Reading an antibody interface on phage tail protein I

The target is phage tail protein I from an Acidobacteriota bacterium, possibly a single domain of it.

Target sequence: MSTELDRLYRGPDPGELPFGGVGTIILDAVCREPAPEVLERVRSVLSVVATKTRSTWPSDTEWQELLPPWFSAKLRVYTQAESDEIMARRRRKGWFEIPWDYGSWLDGIKERVWQWWRADIDGPYLRIELALESWPYSVGALEYLIKAAGARTVSVKE

The site centres on a loop running from Glu133 to Ser138. Around it lie a helix bearing Ser104, Asp107 and Glu111, and further residues including Val22, Trp100 and Glu158.

The binder is an antibody Fv, which starts as: VH: QVQLVQSGAEVKKPGSSVKVSCKASGGSFSIYLYSWVRQAPGQGLEWMGGIIPIFGKTNYAQKFQGRVTITADESTSTAYMELSSLRSEDTAVYYCARYDFSRKTGKIKGAVWGQGTLVTVSS VL: AIRMTQSPSSVSASVGDRVTITCRASQGYSDLLAWYQQKPGRAPKLLISTTNSLQSGVPSRFSGGGSGRGFTLTISSLQLEDFATYYCQQFFGKTETFGQGTKVEIK

Predicted structure:
């Protein structure tokens, strides 16, 4: 059976089926930058992620050394005061969007219920297939990474 | 329209076990997440675990690991929760809930809850 | 383990008031957050799924929002039938966590 790290670069073994019987989902990314470069950037992050398990999961501080600087620069670190102010404003004014914080991105990846299956490039399009481990699922952390790597849009396709 | 009907109230002694059933009717059974949630008198909701019958995959809250067993019987469209080594603090109403998902988005579209089953553990 | 903390624990309000309840995760999040209403002796009722998706049959005075670690439920104009306890629930990985609840009482 292929590992996620193997699949990041070579896809699954020929004839290999996704585990769990749930099937796969597809993310379609329209790349602003050349699609091969976007994919390489995504791989530079996910190859580190794929070497970690829940039992070997690094601390947030250790992740600062492990994540490529180009991506860690795209995440925010909110102070407690900033977090409290955001919560106070949301209590008064309702929902509003904020940039992803560092801890939230890491937690989303740690707790993912998907694994990389394969990727394909067709001109400016980067298509990423994910094998699902369970329902419900969220791909928000991955979508953010793909956009940070140079995609203009990312959407889930069935 | 799906409906979840749970087994009736039970009175148990400390150290014994209880098995609560949750029968689904009016729809598919095996492709949904069935969760068990309890509520002690005057307290909030506490998740215990869940099962997706088609995968046979269970997940349990750490607090209950080793004491809870969640199963499903596709032939009767029934989910079960068994809690062993009962203590007085296990006195609660036990609910089952079924969650619907969007396959496209992976998000929850809806939930159906059973009526609840009171389990009283008297010492 | 993730903890969901609601505030306030209770609120006294009058019919017509705007009520906002917040829910905060102790660490990371997923947008798989739901809000429930529960009346005494009844099972919880799902009001909002996926942070802001209103369930069928739920009045439009209910709305949800938030992202990251902070989420809100707002009742824009409180009605007598809204007198209940409200819970947030988050799916995170393969687990679920409920907030401790917010009791909405009529003044």
């Amino acid at each position: 059976m292929s590992t996620e790290l193997d699949r990041l670069y070579r896809g699954p073994d020929p004839g290999e089926l996704p585990f769990g019987g749930v099937g796969t989902i597809i993310l379609d990314a329209v790349c602003r930058e050349p699609a091969p470069e976007v994919l390489e950037r995504v791989r530079s992050v996910l190859s580190v992620v794929a070497t970690k398990t829940r039992s070997t999961w690094p601390s947030d501080t250790e992740w600062q050394e492990l994540l490529p600087p180009w991506f860690s620069a795209k995440l925010r670190v909110y102070t407690q005061a900033e977090s409290d102010e955001i919560m106070a404003r949301r209590r008064r004014k309702g929902w509003f969007e904020i940039p992803w914080d560092y801890g939230s991105w890491l937690d989303g990846i740690k707790e993912r219920v998907w694994q990389w299956w394969r990727a394909d490039i067709d001109g400016p399009y980067l298509r990423i297939e994910l094998a699902l481990e369970s329902w419900p699922y969220s791909v928000g952390a991955l979508e953010y990474l793909i956009k940070a790597a140079g995609a203009r849009t990312v959407s889930v396709k069935e | 329209q799906v409906q979840l009907v749970q087994s009736g109230a039970e009175v148990k002694k400390p150290g014994s076990s209880v098995k609560v059933s949750c029968k689904a009717s009016g729809g598919s059974f095996s492709i949904y997440l069935y969760s068990w949630v309890r509520q002690a008198p005057g307290q909030g909701l506490e998740w215990m675990g869940g099962i997706i019958p088609i995968f046979g995959k269970t997940n349990y809250a750490q607090k209950f690991q080793g004491r809870v067993t969640i199963t499903a019987d596709e032939s009767t469209s029934t989910a079960y929760m068994e809690l062993s080594s009962l203590r007085s603090e296990d006195t609660a109403v036990y609910y089952c809930a079924r969650y619907d998902f969007s396959r496209k988005t992976g998000k929850i579209k809806g939930a159906v809850w059973g009526q609840g089953t009171l389990v009283t553990v008297s010492s | 383990a993730i903890r969901m903390t609601q505030s306030p624990s209770s609120v006294s309000a009058s019919v017509g008031d705007r009520v906002t309840i917040t829910c905060r995760a102790s660490q990371g999040y997923s947008d798989l957050l739901a809000w429930y209403q529960q009346k005494p002796g009844r099972a919880p009722k799902l009001l909002i799924s996926t942070t802001n998706s209103l369930q069928s049959g739920v009045p439009s005075r209910f709305s949800g929002g938030g992202s990251g670690r902070g989420f809100t439920l707002t009742i824009s104009s409180l009605q007598l039938e809204d007198f209940a306890t409200y819970y947030c629930q988050q799916f995170f990985g393969k687990t679920e966590t409920f907030g401790q609840g917010t009791k909405v009482e009529i003044k």

Binder residues carry H: for the heavy chain or L: for the light chain, while target residues have no prefix. Numbering runs sequentially along each chain rather than following an antibody scheme. Every structure and every effect on binding here is computed, not measured. Each step mutates the parent, meaning the best design so far, and is compared with it.

Q: H:Ile31, in CDR-H1, only grazes Trp135. What would you expect from H:Ile31→Glu?

A: Expect stronger binding, probably, so this becomes the parent. The glutamate also just grazes Trp135. Elsewhere, H:Lys104 settles against Glu158 and H:Arg103 loses a hydrogen bond to the Val22 backbone. These contacts offer no clear explanation for the gain.

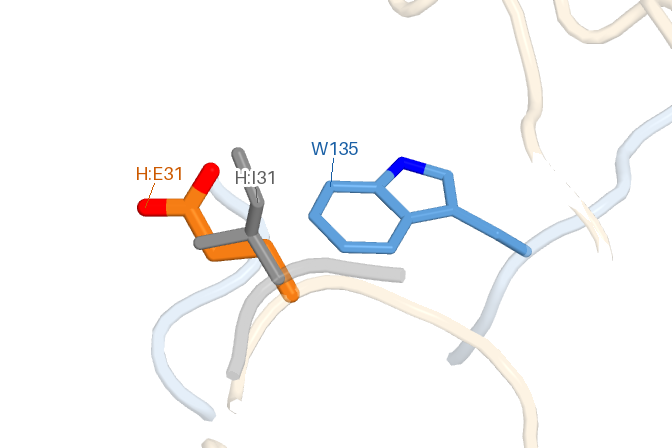
H:Ile31→Glu beside Trp135, with the old side chain gray, the new one orange and the target's residues blue. Only one of the repeated predictions is pictured each time, with dashes for its possible hydrogen bonds; the description keeps to bonds found in a majority of the models.

Q: L:Gly93, in CDR-L3, brushes Glu111 and Val113. Does L:Gly93→Leu affect binding?

A: It seems to: predicted binding weakens, and the parent stays. Leucine packs against both residues, but neighbouring L:Lys94 loses its salt bridge to Glu133. The added bulk may displace a more valuable interaction.

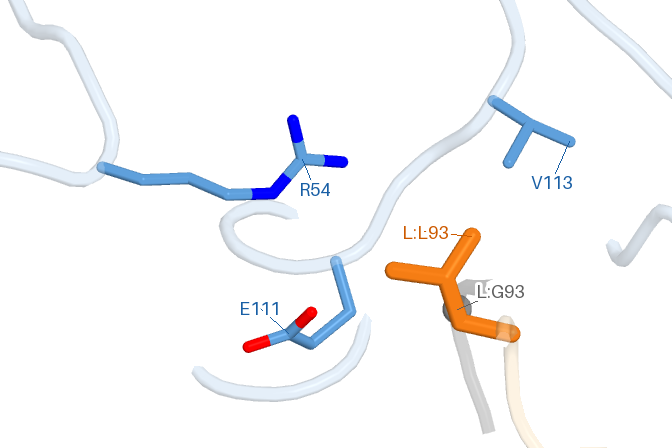
L:Gly93→Leu with Arg54, Glu111 and Val113.

Q: L:Asp31, in CDR-L1, has no steady contact with the target. Is L:Asp31→Glu likely to hurt the interaction?

A: No, it is predicted to help, and it is carried forward. The glutamate hydrogen-bonds to Ser138. It has the same charge as aspartate but is one carbon longer, which probably brings the serine within reach.

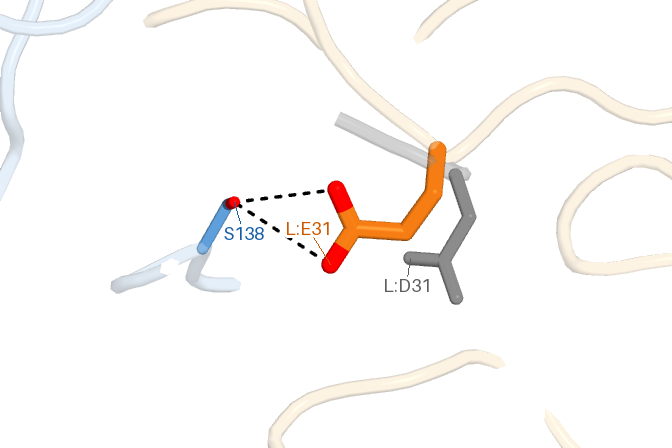
L:Asp31→Glu with Ser138.

Q: L:Lys94, in CDR-L3, lies against Glu133 and forms a salt bridge with it. Which way does L:Lys94→Ser shift affinity?

A: Downward; predicted affinity drops, so lysine stays. Serine makes only glancing contact with Val113 and Ser134. Short and uncharged, it probably cannot replace either the packing or the charge pairing.

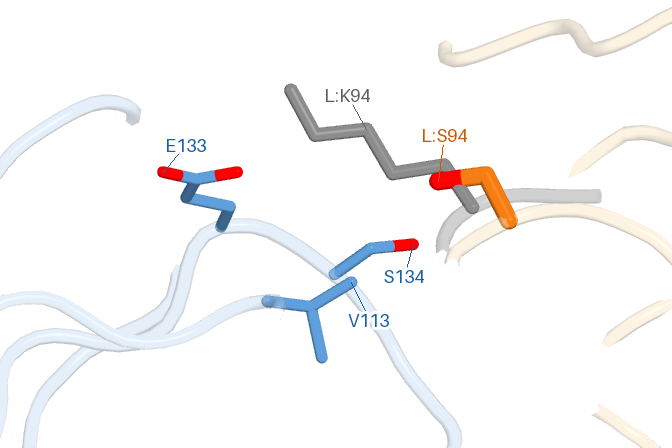
L:Lys94→Ser with Val113, Glu133 and Ser134.

Q: L:Tyr29, in CDR-L1, rests on Trp100 and Ser104. Does L:Tyr29→Trp weaken or strengthen the binder's grip?

A: It weakens the modelled grip and is discarded. Tryptophan keeps Trp100 but loses Ser104. In the framework, L:Arg69 switches its salt bridge from Asp107 to Asp101, and L:Thr22 picks up Met87 and Arg91. The larger ring may push the light chain into a less favorable seat.

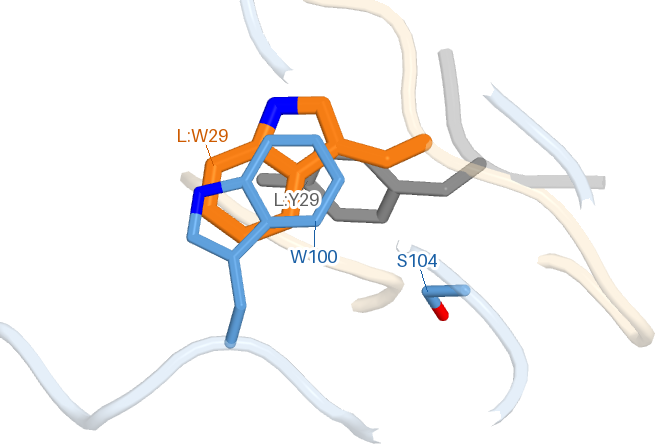
L:Tyr29→Trp with Trp100 and Ser104.

Q: The backbone of L:Gly28, in CDR-L1, hydrogen-bonds to Asp107. What should we expect from L:Gly28→Phe?

A: Expect weaker binding, likely, and the parent stands. The ring packs on Asp107, Gly108 and Glu111, but the hydrogen bond disappears. Glycine may let the loop approach this acidic helix in a way a residue with a side chain cannot.

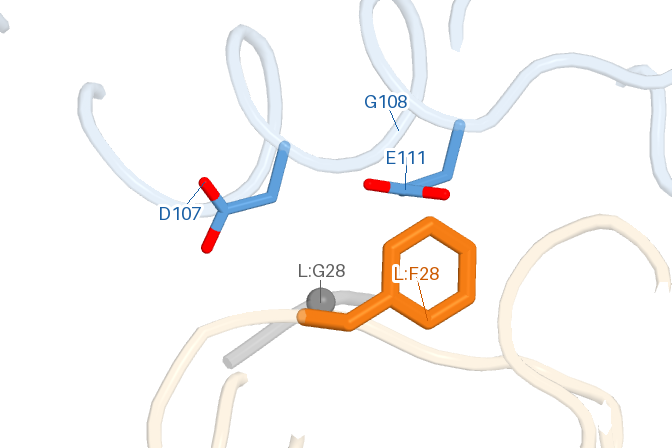
L:Gly28→Phe with Asp107, Gly108 and Glu111.

Q: H:Thr58, in CDR-H2, makes no lasting target contact, while L:Leu32, in CDR-L1, packs on Pro136 and Tyr137. Does H:Thr58→Ile/L:Leu32→Pro affect binding?

A: It appears to: computed binding weakens, and neither mutation is kept. Neither new residue holds a steady contact. H:Lys107 gains hydrogen bonds to Ser138 and the Tyr137 backbone, and L:Tyr29 meets Asp107, but H:Gly106 loses a hydrogen bond to Tyr137. Losing the leucine's packing is a plausible cause, though the two mutations cannot be separated.

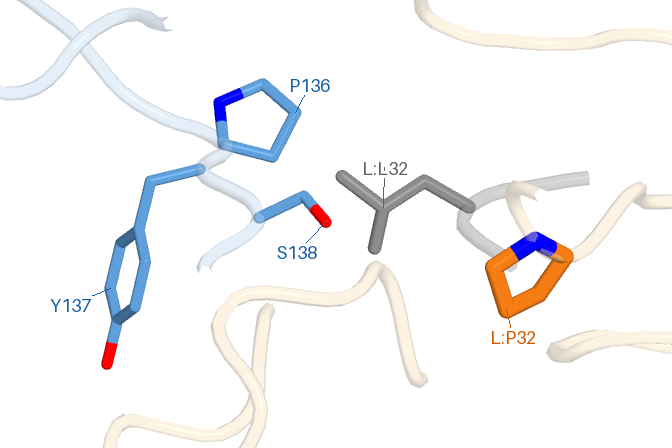
L:Leu32→Pro with Pro136, Tyr137 and Ser138.

Q: H:Lys104, in CDR-H3, hydrogen-bonds to Tyr137 through its backbone. Is H:Lys104→Leu likely to hurt?

A: Yes, it is predicted to hurt badly, so the parent remains. Leucine only skims Tyr137 and Val156, and the hydrogen bond is gone, despite some new light-chain framework contacts. Since that bond came from the backbone, the loop has probably shifted. Removing a positive charge near Glu158 may add to the cost.

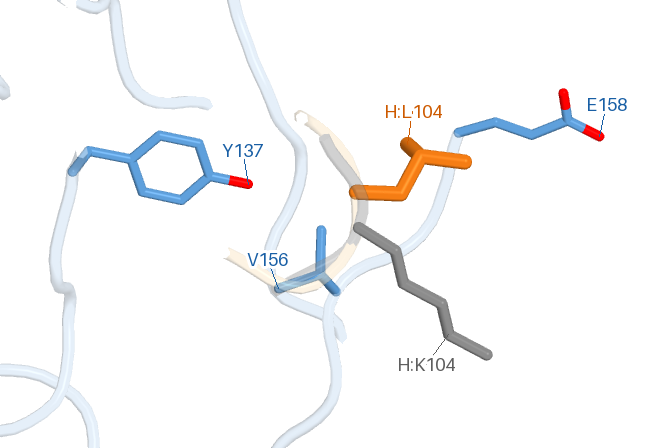
H:Lys104→Leu with Tyr137, Val156 and Glu158.

Q: H:Phe101, in CDR-H3, packs on Trp135, and L:Asn52, in CDR-L2, has no steady contact. In which direction does H:Phe101→Tyr/L:Asn52→Gly move affinity?

A: Upward; predicted affinity rises, and both mutations enter the parent. Tyrosine spans Trp135, Pro136 and Tyr137, while the glycine makes no steady contact. H:Lys104 gains a salt bridge to Glu158 and L:Leu32 packs on Ser138, though H:Gly106 gives up a hydrogen bond to Tyr137. The ring's broader coverage could explain the gain, but neither mutation is tested alone.

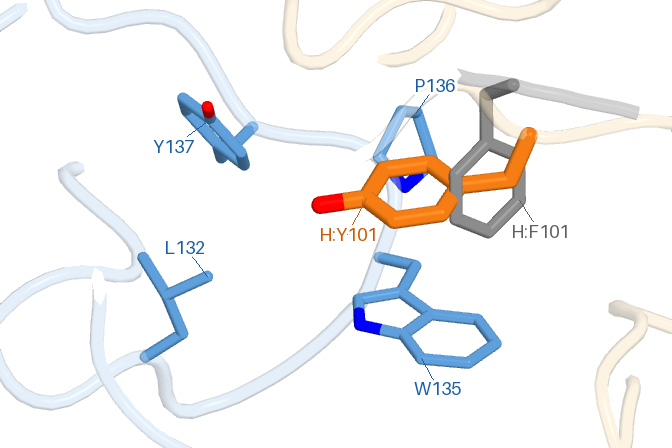
H:Phe101→Tyr with Leu132, Trp135, Pro136 and Tyr137.

Q: L:Phe92, in CDR-L3, lies across Asp107 and Glu111. Does L:Phe92→Thr loosen or tighten the grip?

A: It loosens the predicted grip greatly and is dropped. Threonine reaches only Glu111. L:Arg69 trades Asp107 for Asp101, and H:Tyr101 leaves Pro136 and Tyr137. With changes in both chains, the phenyl ring appears to help seat the whole Fv.

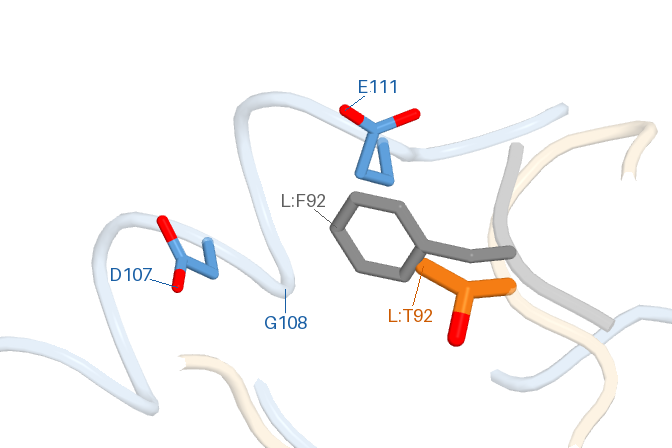
L:Phe92→Thr with Asp107, Gly108 and Glu111.

Q: H:Tyr101 covers Trp135, Pro136 and Tyr137. L:Tyr29 now packs on Trp100, Gly108 and Ser138, and hydrogen-bonds to that serine. What would you expect from H:Tyr101→Phe/L:Tyr29→Phe?

A: Expect weaker binding, probably, leaving the parent in place. H:Phe101 touches only Trp135, L:Phe29 keeps its packing without the hydrogen bond, and H:Lys104 loses its salt bridge to Glu158. Either missing hydroxyl could be responsible.

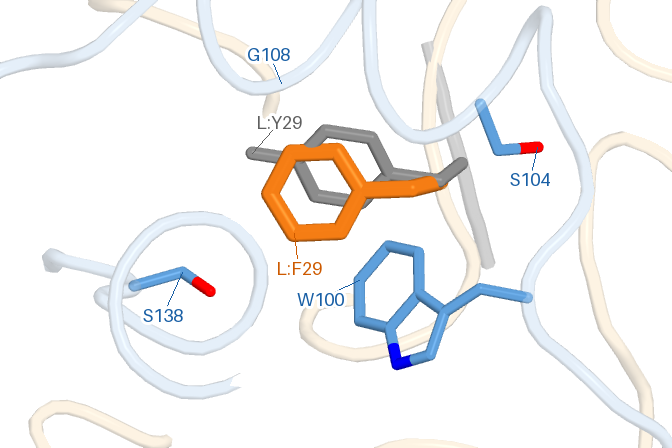
L:Tyr29→Phe, one mutation of the pair, with Trp100, Ser104, Gly108 and Ser138.

Q: With L:Tyr29 making those same contacts, does L:Tyr29→Phe alone affect binding?

A: It seems to: modelled binding weakens, so tyrosine stays. The packing survives, but the bond to Ser138 goes. H:Asn59 also loses a hydrogen bond to Ser134, while H:Gly106 regains one to Tyr137. Taken with the tryptophan result, this suggests that the position suits both tyrosine's size and its hydroxyl.

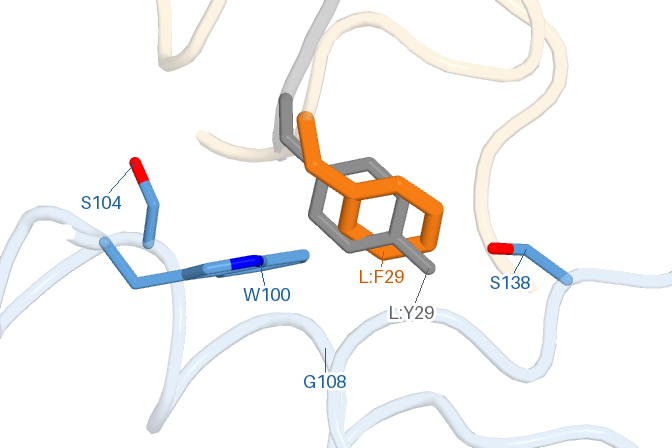
L:Tyr29→Phe with Trp100, Ser104, Gly108 and Ser138.

Q: L:Lys94 still packs and pairs with Glu133. Is L:Lys94→Ser likely to hurt in the current parent?

A: Yes, the prediction is that it hurts again, and it is set aside. Serine merely brushes Val113 and Ser134. H:Phe55 gains Gly21 and H:Lys57 gains Ser134, but H:Asn59 loses its hydrogen bond and H:Tyr101 slips off Pro136 and Tyr137. A loss in two different parents supports the value of the salt bridge.

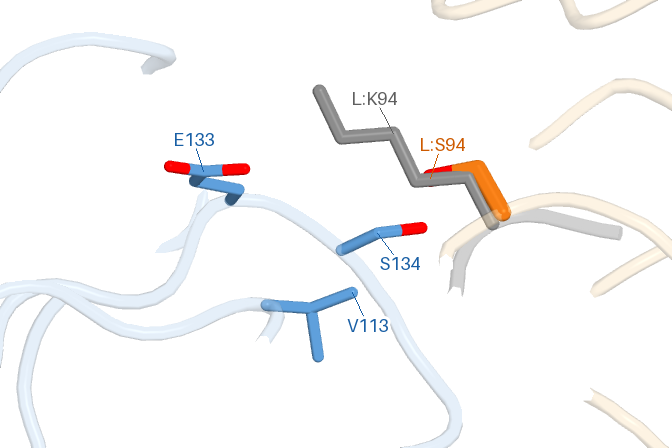
L:Lys94→Ser with Val113, Glu133 and Ser134.

Q: L:Gly93 still sits lightly against Glu111 and Val113. Which way does L:Gly93→Met shift affinity?

A: Steeply downward, by prediction, so glycine remains. Methionine packs on Glu111, and L:Lys94 shifts its packing from Glu133 to Val113. A few contacts appear elsewhere, but L:Gln27 leaves Asp107 and H:Asn59 loses its bond to Ser134. Like leucine, methionine seems to disturb the lysine next door.

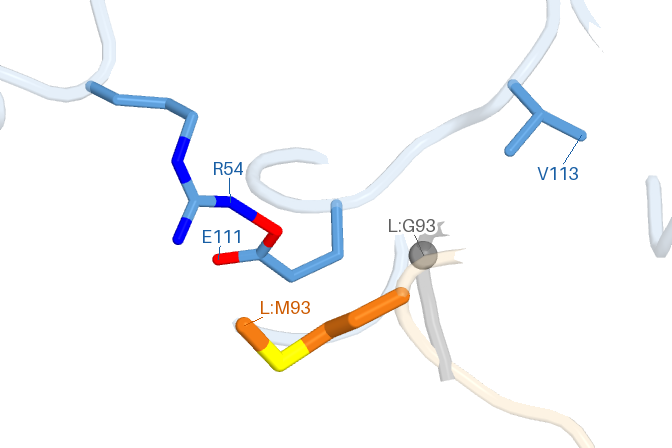
L:Gly93→Met with Arg54, Glu111 and Val113.

Q: H:Ile52, in CDR-H2, packs on Trp135. Does H:Ile52→Thr weaken or strengthen the grip?

A: It weakens the computed grip and is not kept. Threonine hardly reaches Trp135, and H:Asn59 loses its bond to Ser134, although L:Lys94 gains Val113. A smaller, more polar side chain probably covers the indole ring less well.

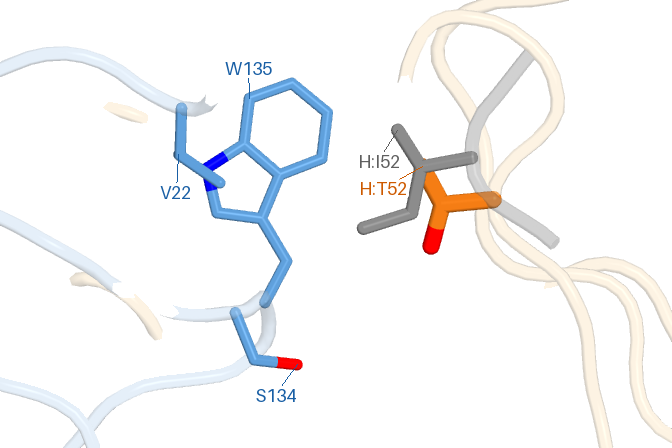
H:Ile52→Thr with Val22, Ser134 and Trp135.

Q: L:Gly28 now only grazes Ser104 and Asp107. What would you expect from L:Gly28→Ala?

A: Expect weaker binding, likely, so the parent is unchanged. Alanine packs on Asp107, and no lost contact accounts for the decline. Since both a methyl group and a phenyl ring fare worse, glycine's backbone freedom may be what matters.

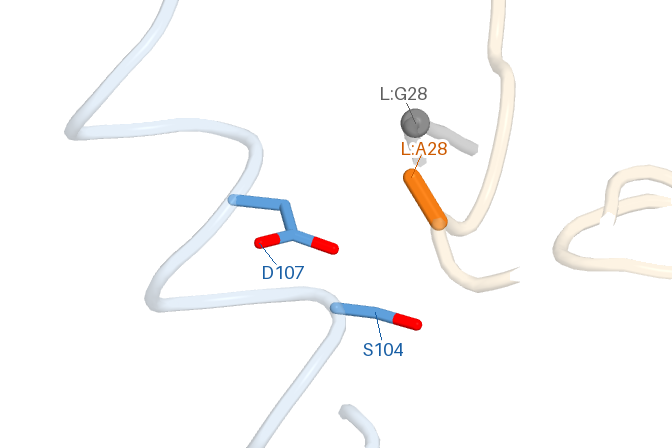
L:Gly28→Ala with Ser104 and Asp107.

The best design overall carries H:Ile31→Glu/H:Phe101→Tyr/L:Asp31→Glu/L:Asn52→Gly. It is predicted to bind far better than the start, and its interface is modelled with confidence.

Final sequence: VH: QVQLVQSGAEVKKPGSSVKVSCKASGGSFSEYLYSWVRQAPGQGLEWMGGIIPIFGKTNYAQKFQGRVTITADESTSTAYMELSSLRSEDTAVYYCARYDYSRKTGKIKGAVWGQGTLVTVSS VL: AIRMTQSPSSVSASVGDRVTITCRASQGYSELLAWYQQKPGRAPKLLISTTGSLQSGVPSRFSGGGSGRGFTLTISSLQLEDFATYYCQQFFGKTETFGQGTKVEIK

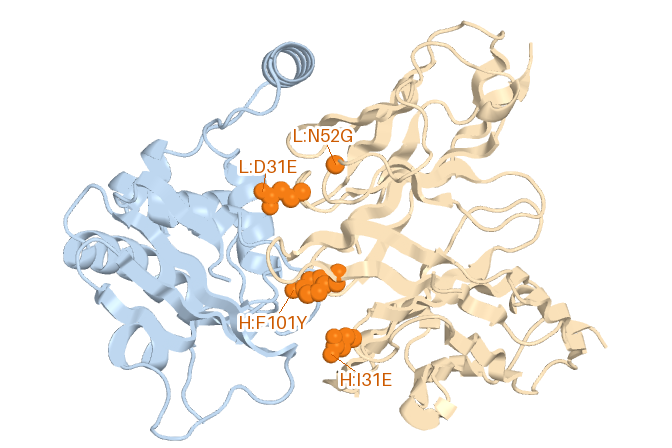
The whole final complex, with the target pale blue, the binder pale orange and the side chains that differ from the start as orange spheres.

So what does this target want? On its central loop, the predictions favor hydrophobic and aromatic cover: H:Ile52 and H:Phe55 on Trp135, H:Tyr101 across Trp135 to Tyr137, and L:Leu32, L:Phe91 and H:Ile108 on Pro136. The CDR-H3 backbone hydrogen-bonds to Tyr137, while Ser138 suits polar partners with enough reach, L:Tyr29 and L:Glu31. Along the helix, the predictions favor the ring of L:Phe92 over Asp107 and Glu111.

They also favor long, positive side chains opposite the target's acids: L:Lys94 at Glu133 and H:Lys104 at Glu158, with the unmutated L:Arg69 pairing with Asp107. H:Glu31 and L:Gly52 come along without a clear structural role.

The predictions argue against removing either of those lysines, shrinking L:Phe92 or H:Ile52, swapping L:Tyr29 for another aromatic, and adding side chains at L:Gly28 or L:Gly93. At those glycines, every replacement tried adds local packing yet lowers predicted binding.